The surface of rodent interleukin-33 covered by this binder is built mostly from β-strands, with loops at its margins. Aliphatic and aromatic side chains lie exposed across it, interspersed with charged groups. Against it rests a minibinder of 73 residues, folded into two helices. Both the structures and the outcomes described here are computed, and no affinity has been measured.

Target sequence: DKMTHFKNSLSKELFMVTKSCASLSTYNNQHVRFIWEDGNYVTNVEDQPKDQEKDKVLLRYYESPYPSSESGDGVDGKMLMVNLSPTKDRDILLHANNKAQSVELQKCKTPLPDQAFFVLHKESSDFVSFECKSNRGMYIGVKDNQLALVEGKNQTSDNIMFKLSLM

Starting binder sequence: NKELEYKYSKISAIYFLMSISAGNIEEAFEKYKNGDKDALQDLKDSVENLEDIVGKGDKLLKEFKKLIEEAKQ

This is the structural model for those sequences.
């Protein structure tokens, strides 16, 4: 609660820095889509059709005013967090489901739960990773052509590596 | 000085985004060099995006410098 007092309203809420639209692809250049199916959004990882526009996702970037002592994430200057949404449905956010080891697009109400936040790490000049805020050590990865949660224990798996192409 | 630390954190986040945007430019330019006919539009879009991020960074740096001068008093 001491963090809630250092700058009044800022210490009680995560501060949104900016937002952007971006295309999201895997380390092996498959494209991540948020697809509307039968009344729900689902995630899909597929080869990109050459004559189709890349789907984009909306990222909202939030900062943590103080770096977590538990972080150890290597991001210079601290923890940058994101929500991910379909560009056409800004109230739908990707949520971690740690019991199912899945990520699910759901409508969320305020205040946003920790499950809707992912710590954004720059892993190299080309790649980023998304670590669950609600369960540090678990990362967004790919399983069965969908996004899923996987362990990033020693960061040796390319499965958690994504390319983020900002527009 | 907590306000100084907060502004530093915002600047750090914007720098992170600049580095991603610079990577996007590099990729688009490489495609252009390899003859991809759509790459010039991609390059233009990437440069405009970096321009926007840089503008936000400029504002934050001006505010940061002002806070530094106030802290020296």
């Amino acid at each position: 609660d001491k963090m809630t007092h250092f700058k009044n309203s800022l210490s009680k809420e995560l501060f949104m820095v900016t937002k952007s639209c971006a295309s999201l692809s895997t380390y092996n250049n498959q494209h991540v889509r948020f697809i509307w199916e039968d009344g729900n959004y689902v995630t899909n990882v597929e080869d990109q059709p050459k004559d189709q526009e890349k789907d984009k996702v909306l990222l909202r970037y939030y900062e943590s005013p103080y770096p977590s002592s538990e972080s150890g994430d290597g991001v210079d200057g601290k923890m940058l967090m994101v929500n991910l949404s379909p560009t056409k449905d800004r109230d739908i956010l990707l949520h971690a489901n740690n019991k199912a080891q899945s990520v699910e697009l759901q409508k969320c109400k305020t205040p946003l739960p920790d499950q809707a936040f992912f710590v954004l790490h720059k892993e190299s000049s080309d790649f980023v990773s998304f670590e669950c805020k609600s369960n540090r050590g678990m990362y967004i990865g790919v399983k069965d052509n969908q996004l899923a949660l996987v362990e990033g224990k020693n960061q040796t798996s390319d499965n958690i590596m994504f390319k983020l192409s900002l527009m | 000085n907590k306000e100084l630390e907060y502004k530093y954190s915002k600047i750090s986040a914007i720098y992170f985004l600049m580095s991603i945007s610079a990577g996007n430019i590099e990729e688009a330019f490489e495609k252009y060099k390899n003859g991809d006919k759509d790459a010039l539009q991609d390059l233009k879009d990437s440069v405009e995006n970096l321009e926007d991020i840089v503008g936000k960074g400029d504002k934050l740096l001006k505010e940061f410098k002002k806070l530094i001068e106030e802290a020296k008093q």

In the starting model, the binder's first helix makes most of the contact. Its Tyr6 lies against target Phe15, Ala13 against Val17, and Leu17 against Tyr61. Binder Phe16 meets Leu80, Leu120 and Lys122, while Ile20 meets Leu164 and Leu166. Further along, binder Asn24 hydrogen-bonds to the backbone of those last two leucines, and Glu27 pairs with target Lys163. From the second helix, Asn49 reaches the target's C-terminus. Each candidate is made from, and compared with, the best design so far, called the template.

For the Ser12Arg variant, predicted affinity for the target rises relative to the starting design. Serine at this first-helix position only grazes target Asp76, whereas arginine forms a salt bridge with target Glu63. A long, positively charged side chain probably suits the site because it reaches acidic groups that serine cannot engage well. This candidate becomes the template.

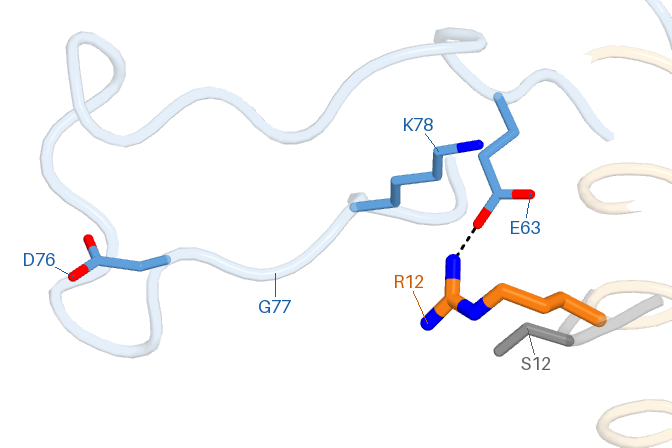
Ser12Arg is shown with target Glu63, Asp76, Gly77 and Lys78, with the old side chain in gray, the new one in orange and the target's residues in blue. The close-ups each come from a single predicted structure, whose polar contacts are dashed; only those that persist from model to model count as bonds in the text.

Lys10Gln together with Glu27Asp, both in the first helix, is predicted to favor binding. Neither position changes partner: residue 10 still rests against target Val17, and the shorter acid at 27 retains the salt bridge to Lys163. Elsewhere, binder Tyr6 gains contact with Val17, and Ser9 and Ser19 form hydrogen bonds to target Glu63 and Lys122, respectively. The helix may be seated a little differently, although the gain cannot be assigned to either substitution. Both are carried forward.

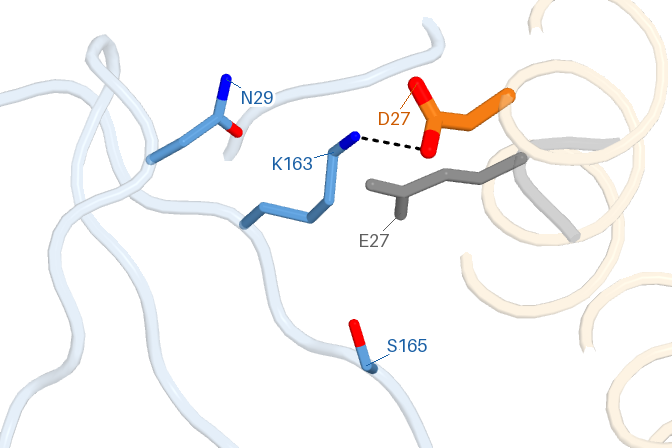
Glu27Asp is shown with target Asn29, Lys163 and Ser165.

Introducing Asn49Val brings an improvement in modelled binding. This second-helix position lies against target Leu166 and Met167 both before and after the substitution. Since the partners are the same, the likely explanation is chemical: a nonpolar valine matches leucine and methionine better than an amide, which must give up favorable interactions with water as it is covered. Val49 joins the template.

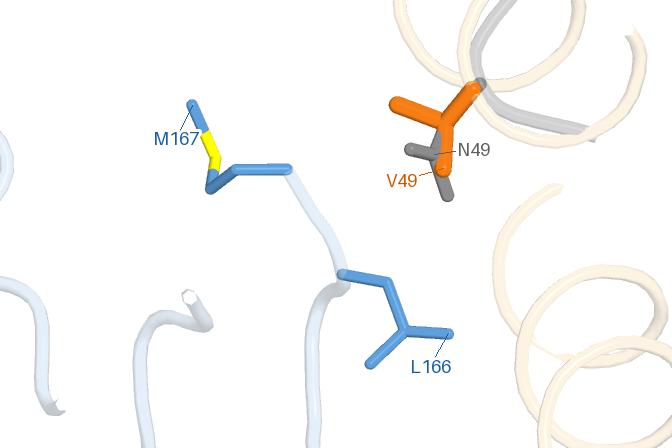
Asn49Val is shown with target Leu166 and Met167.

After Asp38Lys, predicted binding is essentially unchanged. The substitution reverses a charge in the second helix, but neither side chain has a persistent partner on the target, which presumably explains the indifference. The template keeps Asp38.

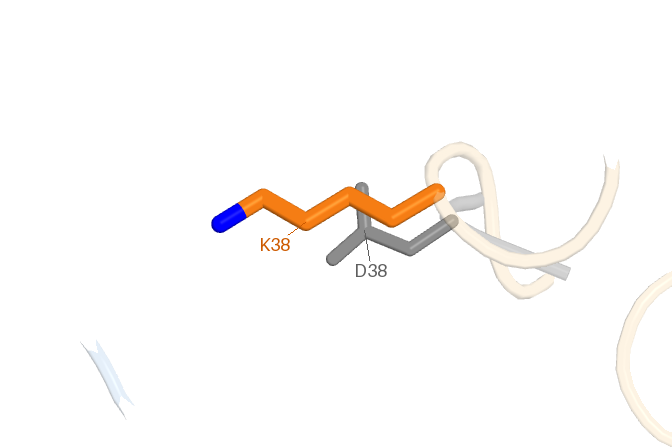
Asp38Lys is shown, with no target residue near enough to draw.

With Ile20Ala, the binder is expected to hold the target less firmly. Isoleucine, in the middle of the first helix, touches target Lys122, Leu164 and Leu166, and alanine reaches only Leu166. Binder Phe16 picks up contacts with Tyr61, Val128 and Leu164, while Ala13 loses Val17. This rearrangement apparently fails to replace the nonpolar bulk that has been removed, and Ile20 stays.

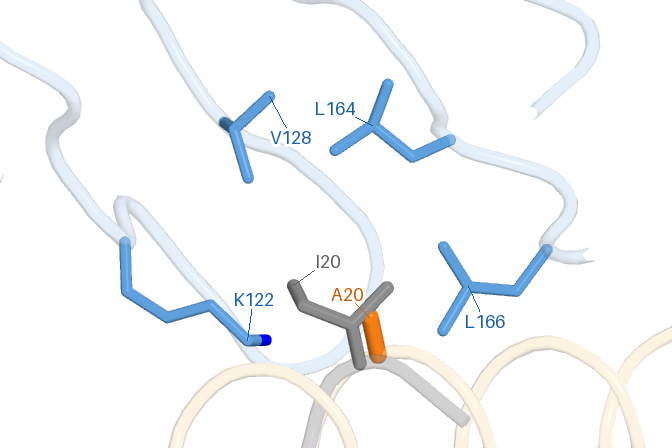
Ile20Ala is shown with target Lys122, Val128, Leu164 and Leu166.

For the variant combining Ser9Val, Ile20Tyr and Asn24Tyr, predicted affinity falls steeply. In the template, these first-helix residues provide the hydrogen bond to target Glu63, the nonpolar contact around Leu164 and Leu166, and the hydrogen bonds to the backbone of those leucines. The candidate cannot be placed reliably on the target, so its new contacts are unknown. Valine has no hydroxyl to offer Glu63, and the tyrosines may crowd a close-fitting surface, but no single substitution can be blamed. All three are discarded.

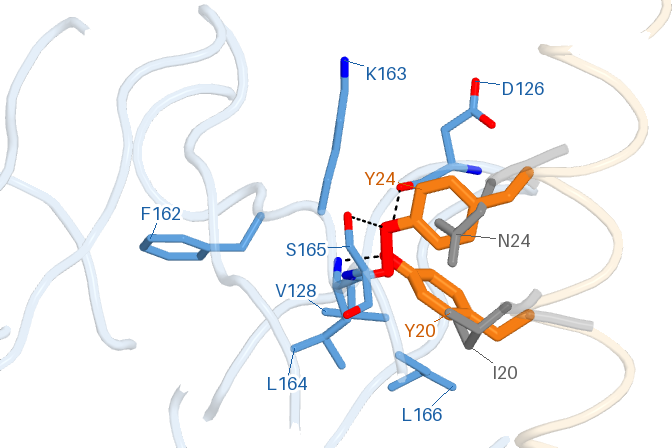
Ile20Tyr and Asn24Tyr are shown with target Asp126, Val128 and the stretch from Phe162 to Leu166.

Phe16Asp, within the binding face of the first helix, strongly disfavors binding in the prediction. The phenyl ring lies against target Leu80, Leu120 and Lys122. Aspartate retains only Leu80 of these and brings a negative charge close to target Glu63. The hydrogen bond from binder Ser9 to Glu63 also disappears, as does the contact between Tyr6 and target Val17. Lost hydrophobic burial and charge repulsion probably act together, and the template retains Phe16.

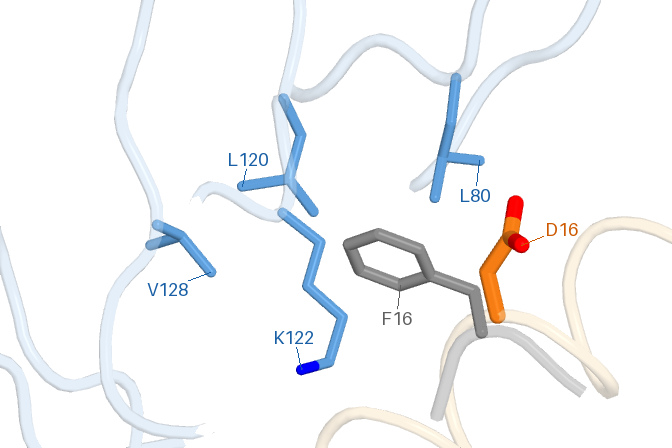
Phe16Asp is shown with target Leu80, Leu120, Lys122 and Val128.

Introducing Tyr6Phe, Ala13Val and Ile14Thr into the first helix yields an improvement in predicted binding. Phe6 keeps the contact with target Val17 but gives up tyrosine's contact with Phe15 and its hydrogen bond to the Met16 backbone. Val13 extends beyond Val17, the partner of alanine, to reach Tyr61 and Leu80. Thr14 has no lasting contact, where isoleucine had brushed target Thr18. Fuller occupation of the hydrophobic space at position 13 is a plausible explanation, though no candidate isolates it. The three substitutions enter the template together.

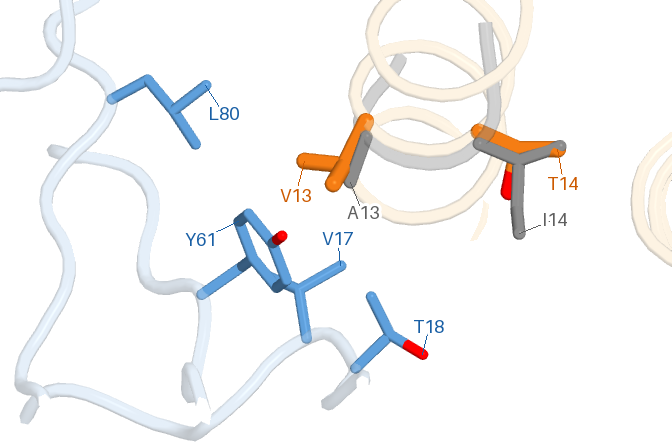
Ala13Val and Ile14Thr are shown with target Val17, Thr18, Tyr61 and Leu80.

Binding after Asp38Lys, now made on this updated template, is computed to be about the same. Again, neither the acid nor the amine engages the target consistently, and the substitution is not adopted.

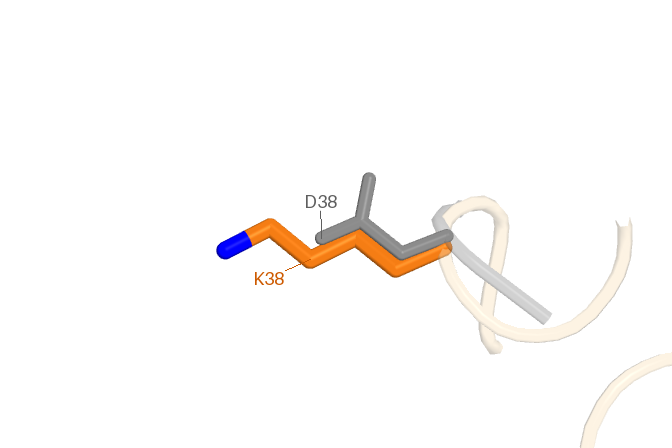
Asp38Lys is shown on the updated template, with no target residue within drawing range.

With Glu5Asp and Asp58Asn, the binder is predicted to hold the target about as firmly. The former shortens an acidic side chain near the start of the first helix, and the latter neutralizes one in the second. Neither position is in sustained contact with the target before or after, and the template stands.

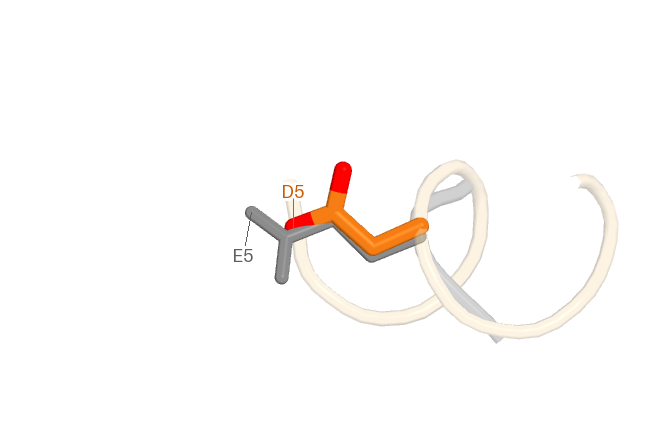
Glu5Asp is shown, with no target residue close enough to appear.

For the Lys59Ser variant, modelled affinity stays level. Both the long basic side chain and its small polar replacement remain clear of the target on the second helix. Elsewhere, binder Asp27 comes near the similarly charged target Asp126, without evident cost. Lys59 is retained.

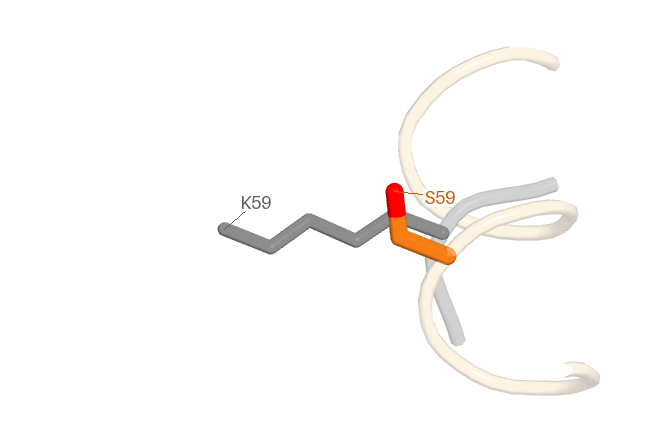
Lys59Ser is shown, with no target residue near enough to include.

Glu30Ser, late in the first helix, has a neutral influence on predicted binding. Although it lies on the helix that carries the interface, this position finds no regular partner as either glutamate or serine. The template is unaltered.

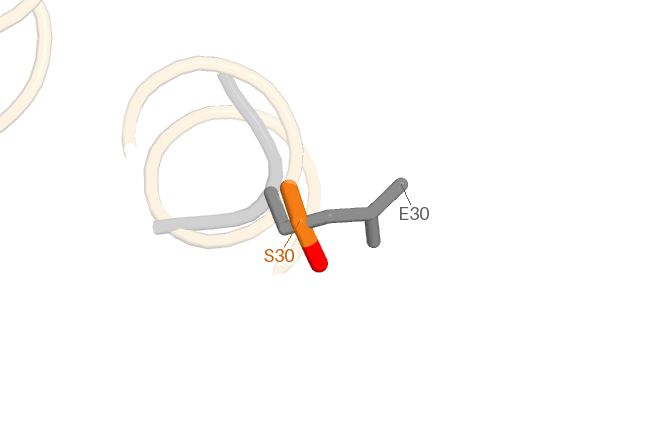
Glu30Ser is shown, with no target residue in drawing range.

Introducing Asp38Lys with Ile53Leu produces no appreciable shift in computed binding. Here Lys38 makes a glancing contact with target Asp51, and leucine at 53 skims Leu166 just as isoleucine does. These second-helix contacts seem too marginal to matter, and neither substitution is kept.

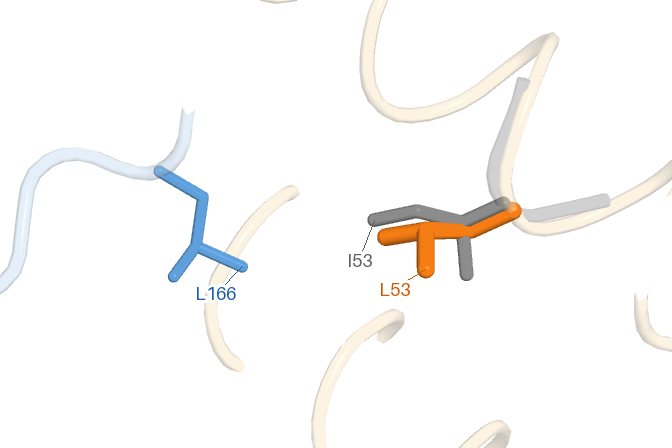
Ile53Leu is shown with target Leu166.

Following Phe64Tyr, predicted binding remains much as it was. The substitution adds a hydroxyl to a second-helix ring that has no stable contact with the target in either form. A salt bridge appears between binder Asp36 and target Lys50, but it brings no discernible benefit, and Phe64 remains.

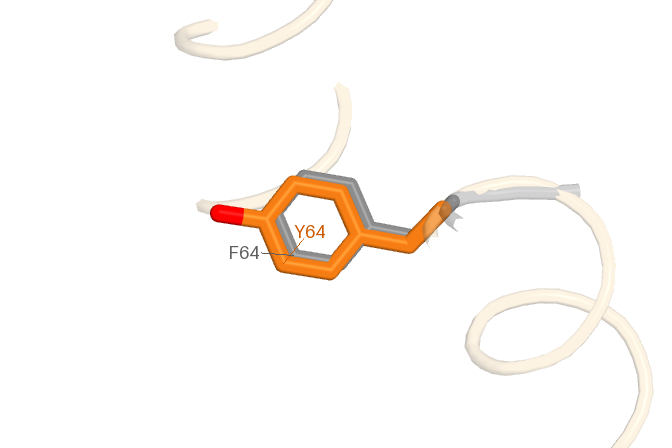
Phe64Tyr is shown, with no target residue close enough to draw.

With Ala22Lys, Ile25Val and Phe29Tyr, the binder is expected to grip the target about as well as the template does. These first-helix positions lie between residues that engage the target, yet none does so steadily itself, before or after substitution. Binder Glu26 is no longer close to target Asp126, but relief of this like-charge pairing has no apparent reward. The candidate is set aside.

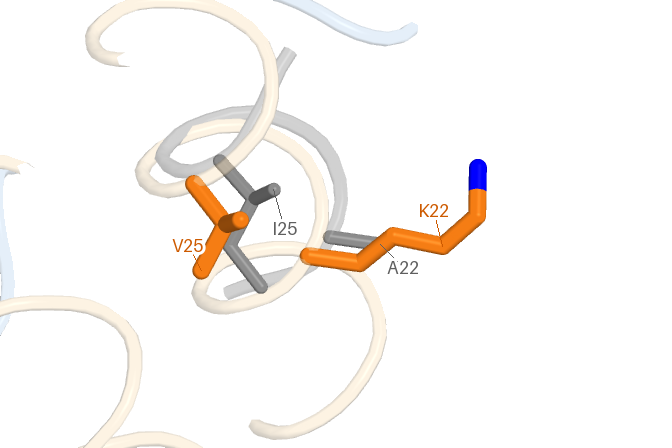
Ala22Lys and Ile25Val are shown, with no target residue near enough to appear.

For the Gln10Phe and Ile20Leu variant, predicted affinity falls. Phe10 keeps glutamine's contact with target Val17 and adds Thr18. Leu20 keeps Lys122 and Leu166 and adds Leu164, which Ile20 does not reach in the current template. The contacts therefore do not explain the decline. Either side chain might fit less comfortably despite touching more of the target, and their effects cannot be separated. Gln10 and Ile20 are retained.

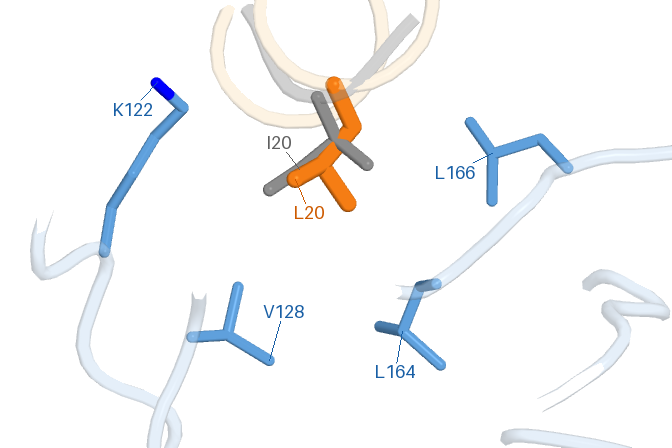
Ile20Leu is shown with target Lys122, Val128, Leu164 and Leu166.

Ser21Ala combined with Glu30Ser is neutral for binding in the model. At position 21 of the first helix, serine and alanine both make only fleeting contact with target Leu166, and position 30 again has no consistent partner. The hydroxyl of Ser21 seems dispensable, but with nothing gained the template is left as it is.

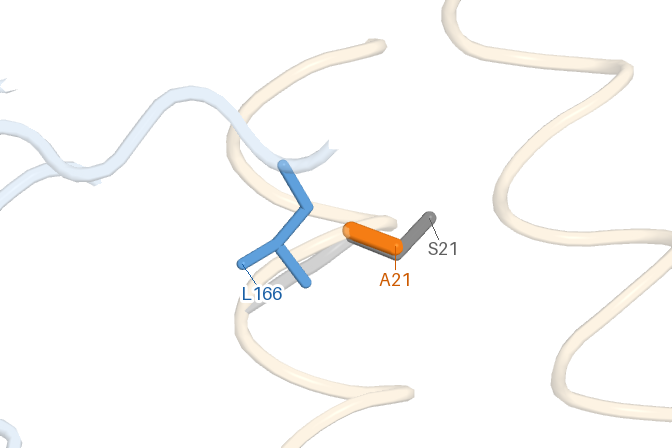
Ser21Ala is shown with target Leu166.

Introducing Glu30Ser with Lys72Glu leads to no real shift in predicted binding. Position 72 lies at the far end of the second helix and, like position 30, has no enduring contact with the target. The salt bridge between binder Asp36 and target Lys50 reappears, once more without visible advantage. Neither substitution is carried forward.

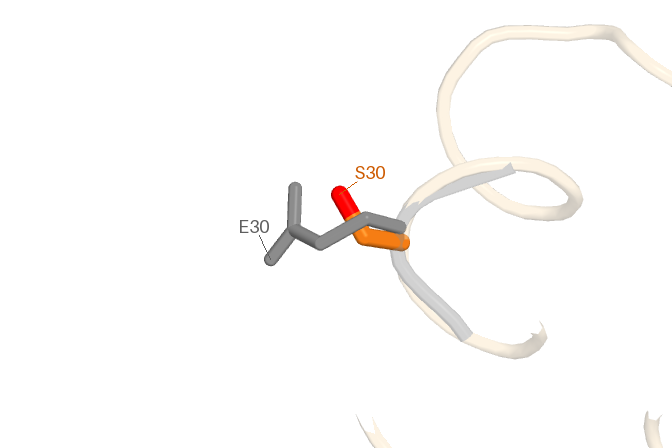
Glu30Ser is shown in this double variant, with no target residue close enough to include.

Binding after Leu17Ala is predicted to be greatly reduced. In the template, this first-helix leucine spans target Tyr61 and Leu166, whereas alanine loses the tyrosine and scarcely reaches the leucine. Binder Val13 also loses target Leu80, and new contacts from Ser9 to Val17 and from Ile20 to Leu164 do not compensate. Leu17 appears to link neighboring parts of the hydrophobic surface in a way that a methyl group cannot, and it is kept.

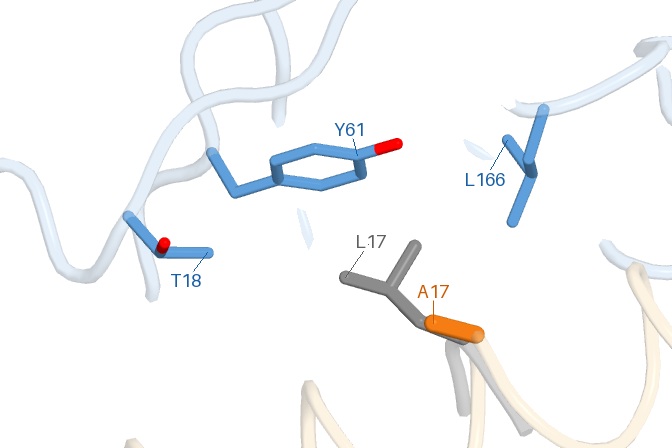
Leu17Ala is shown with target Thr18, Tyr61 and Leu166.

The best design overall is therefore the template carrying Tyr6Phe, Lys10Gln, Ser12Arg, Ala13Val, Ile14Thr, Glu27Asp and Asn49Val. It is predicted to bind far better than the starting design, and its interface is modelled with confidence.

Final binder sequence: NKELEFKYSQIRVTYFLMSISAGNIEDAFEKYKNGDKDALQDLKDSVEVLEDIVGKGDKLLKEFKKLIEEAKQ

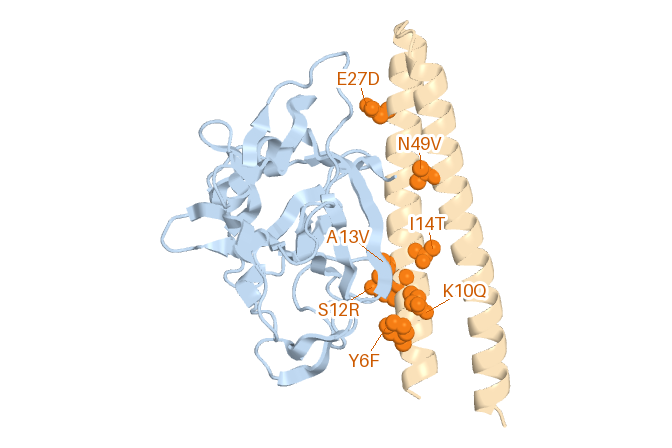
The whole final complex is shown with the target in pale blue, the binder in pale orange and the side chains that differ from the start as orange spheres.

Taken together, the predictions favor a binder that presents a continuous nonpolar stripe along its first helix. Phe16 covers target Leu80, Leu120 and Lys122, Leu17 spans Tyr61 and Leu166, and Ile20 rests against Lys122 and Leu166. Val13 extends the stripe over Val17, Tyr61 and Leu80, with Phe6 and Gln10 also meeting Val17, although these three are supported only in combination with other substitutions. On the second helix, a small hydrophobic residue at 49 is preferred to an amide beside Leu166 and Met167.

Around this stripe, the favored design places polar groups opposite specific partners. Arg12 forms salt bridges with target Glu63 and Asp76, and Asp27 with Lys163. Ser9 and Ser19 hydrogen-bond to Glu63 and Lys122, and Asn24 to the backbone of Leu164 and Leu166. Among these, only the arginine's benefit is tested alone. The predictions argue against an acid at binder position 16, against trimming 17 or 20 to alanine, and against the tested combinations that put tyrosine at 20 and 24 or phenylalanine at 10 with leucine at 20. Substitutions away from the interface offer little predicted gain, which points to the fit and chemistry of the contacting side chains as what this target rewards.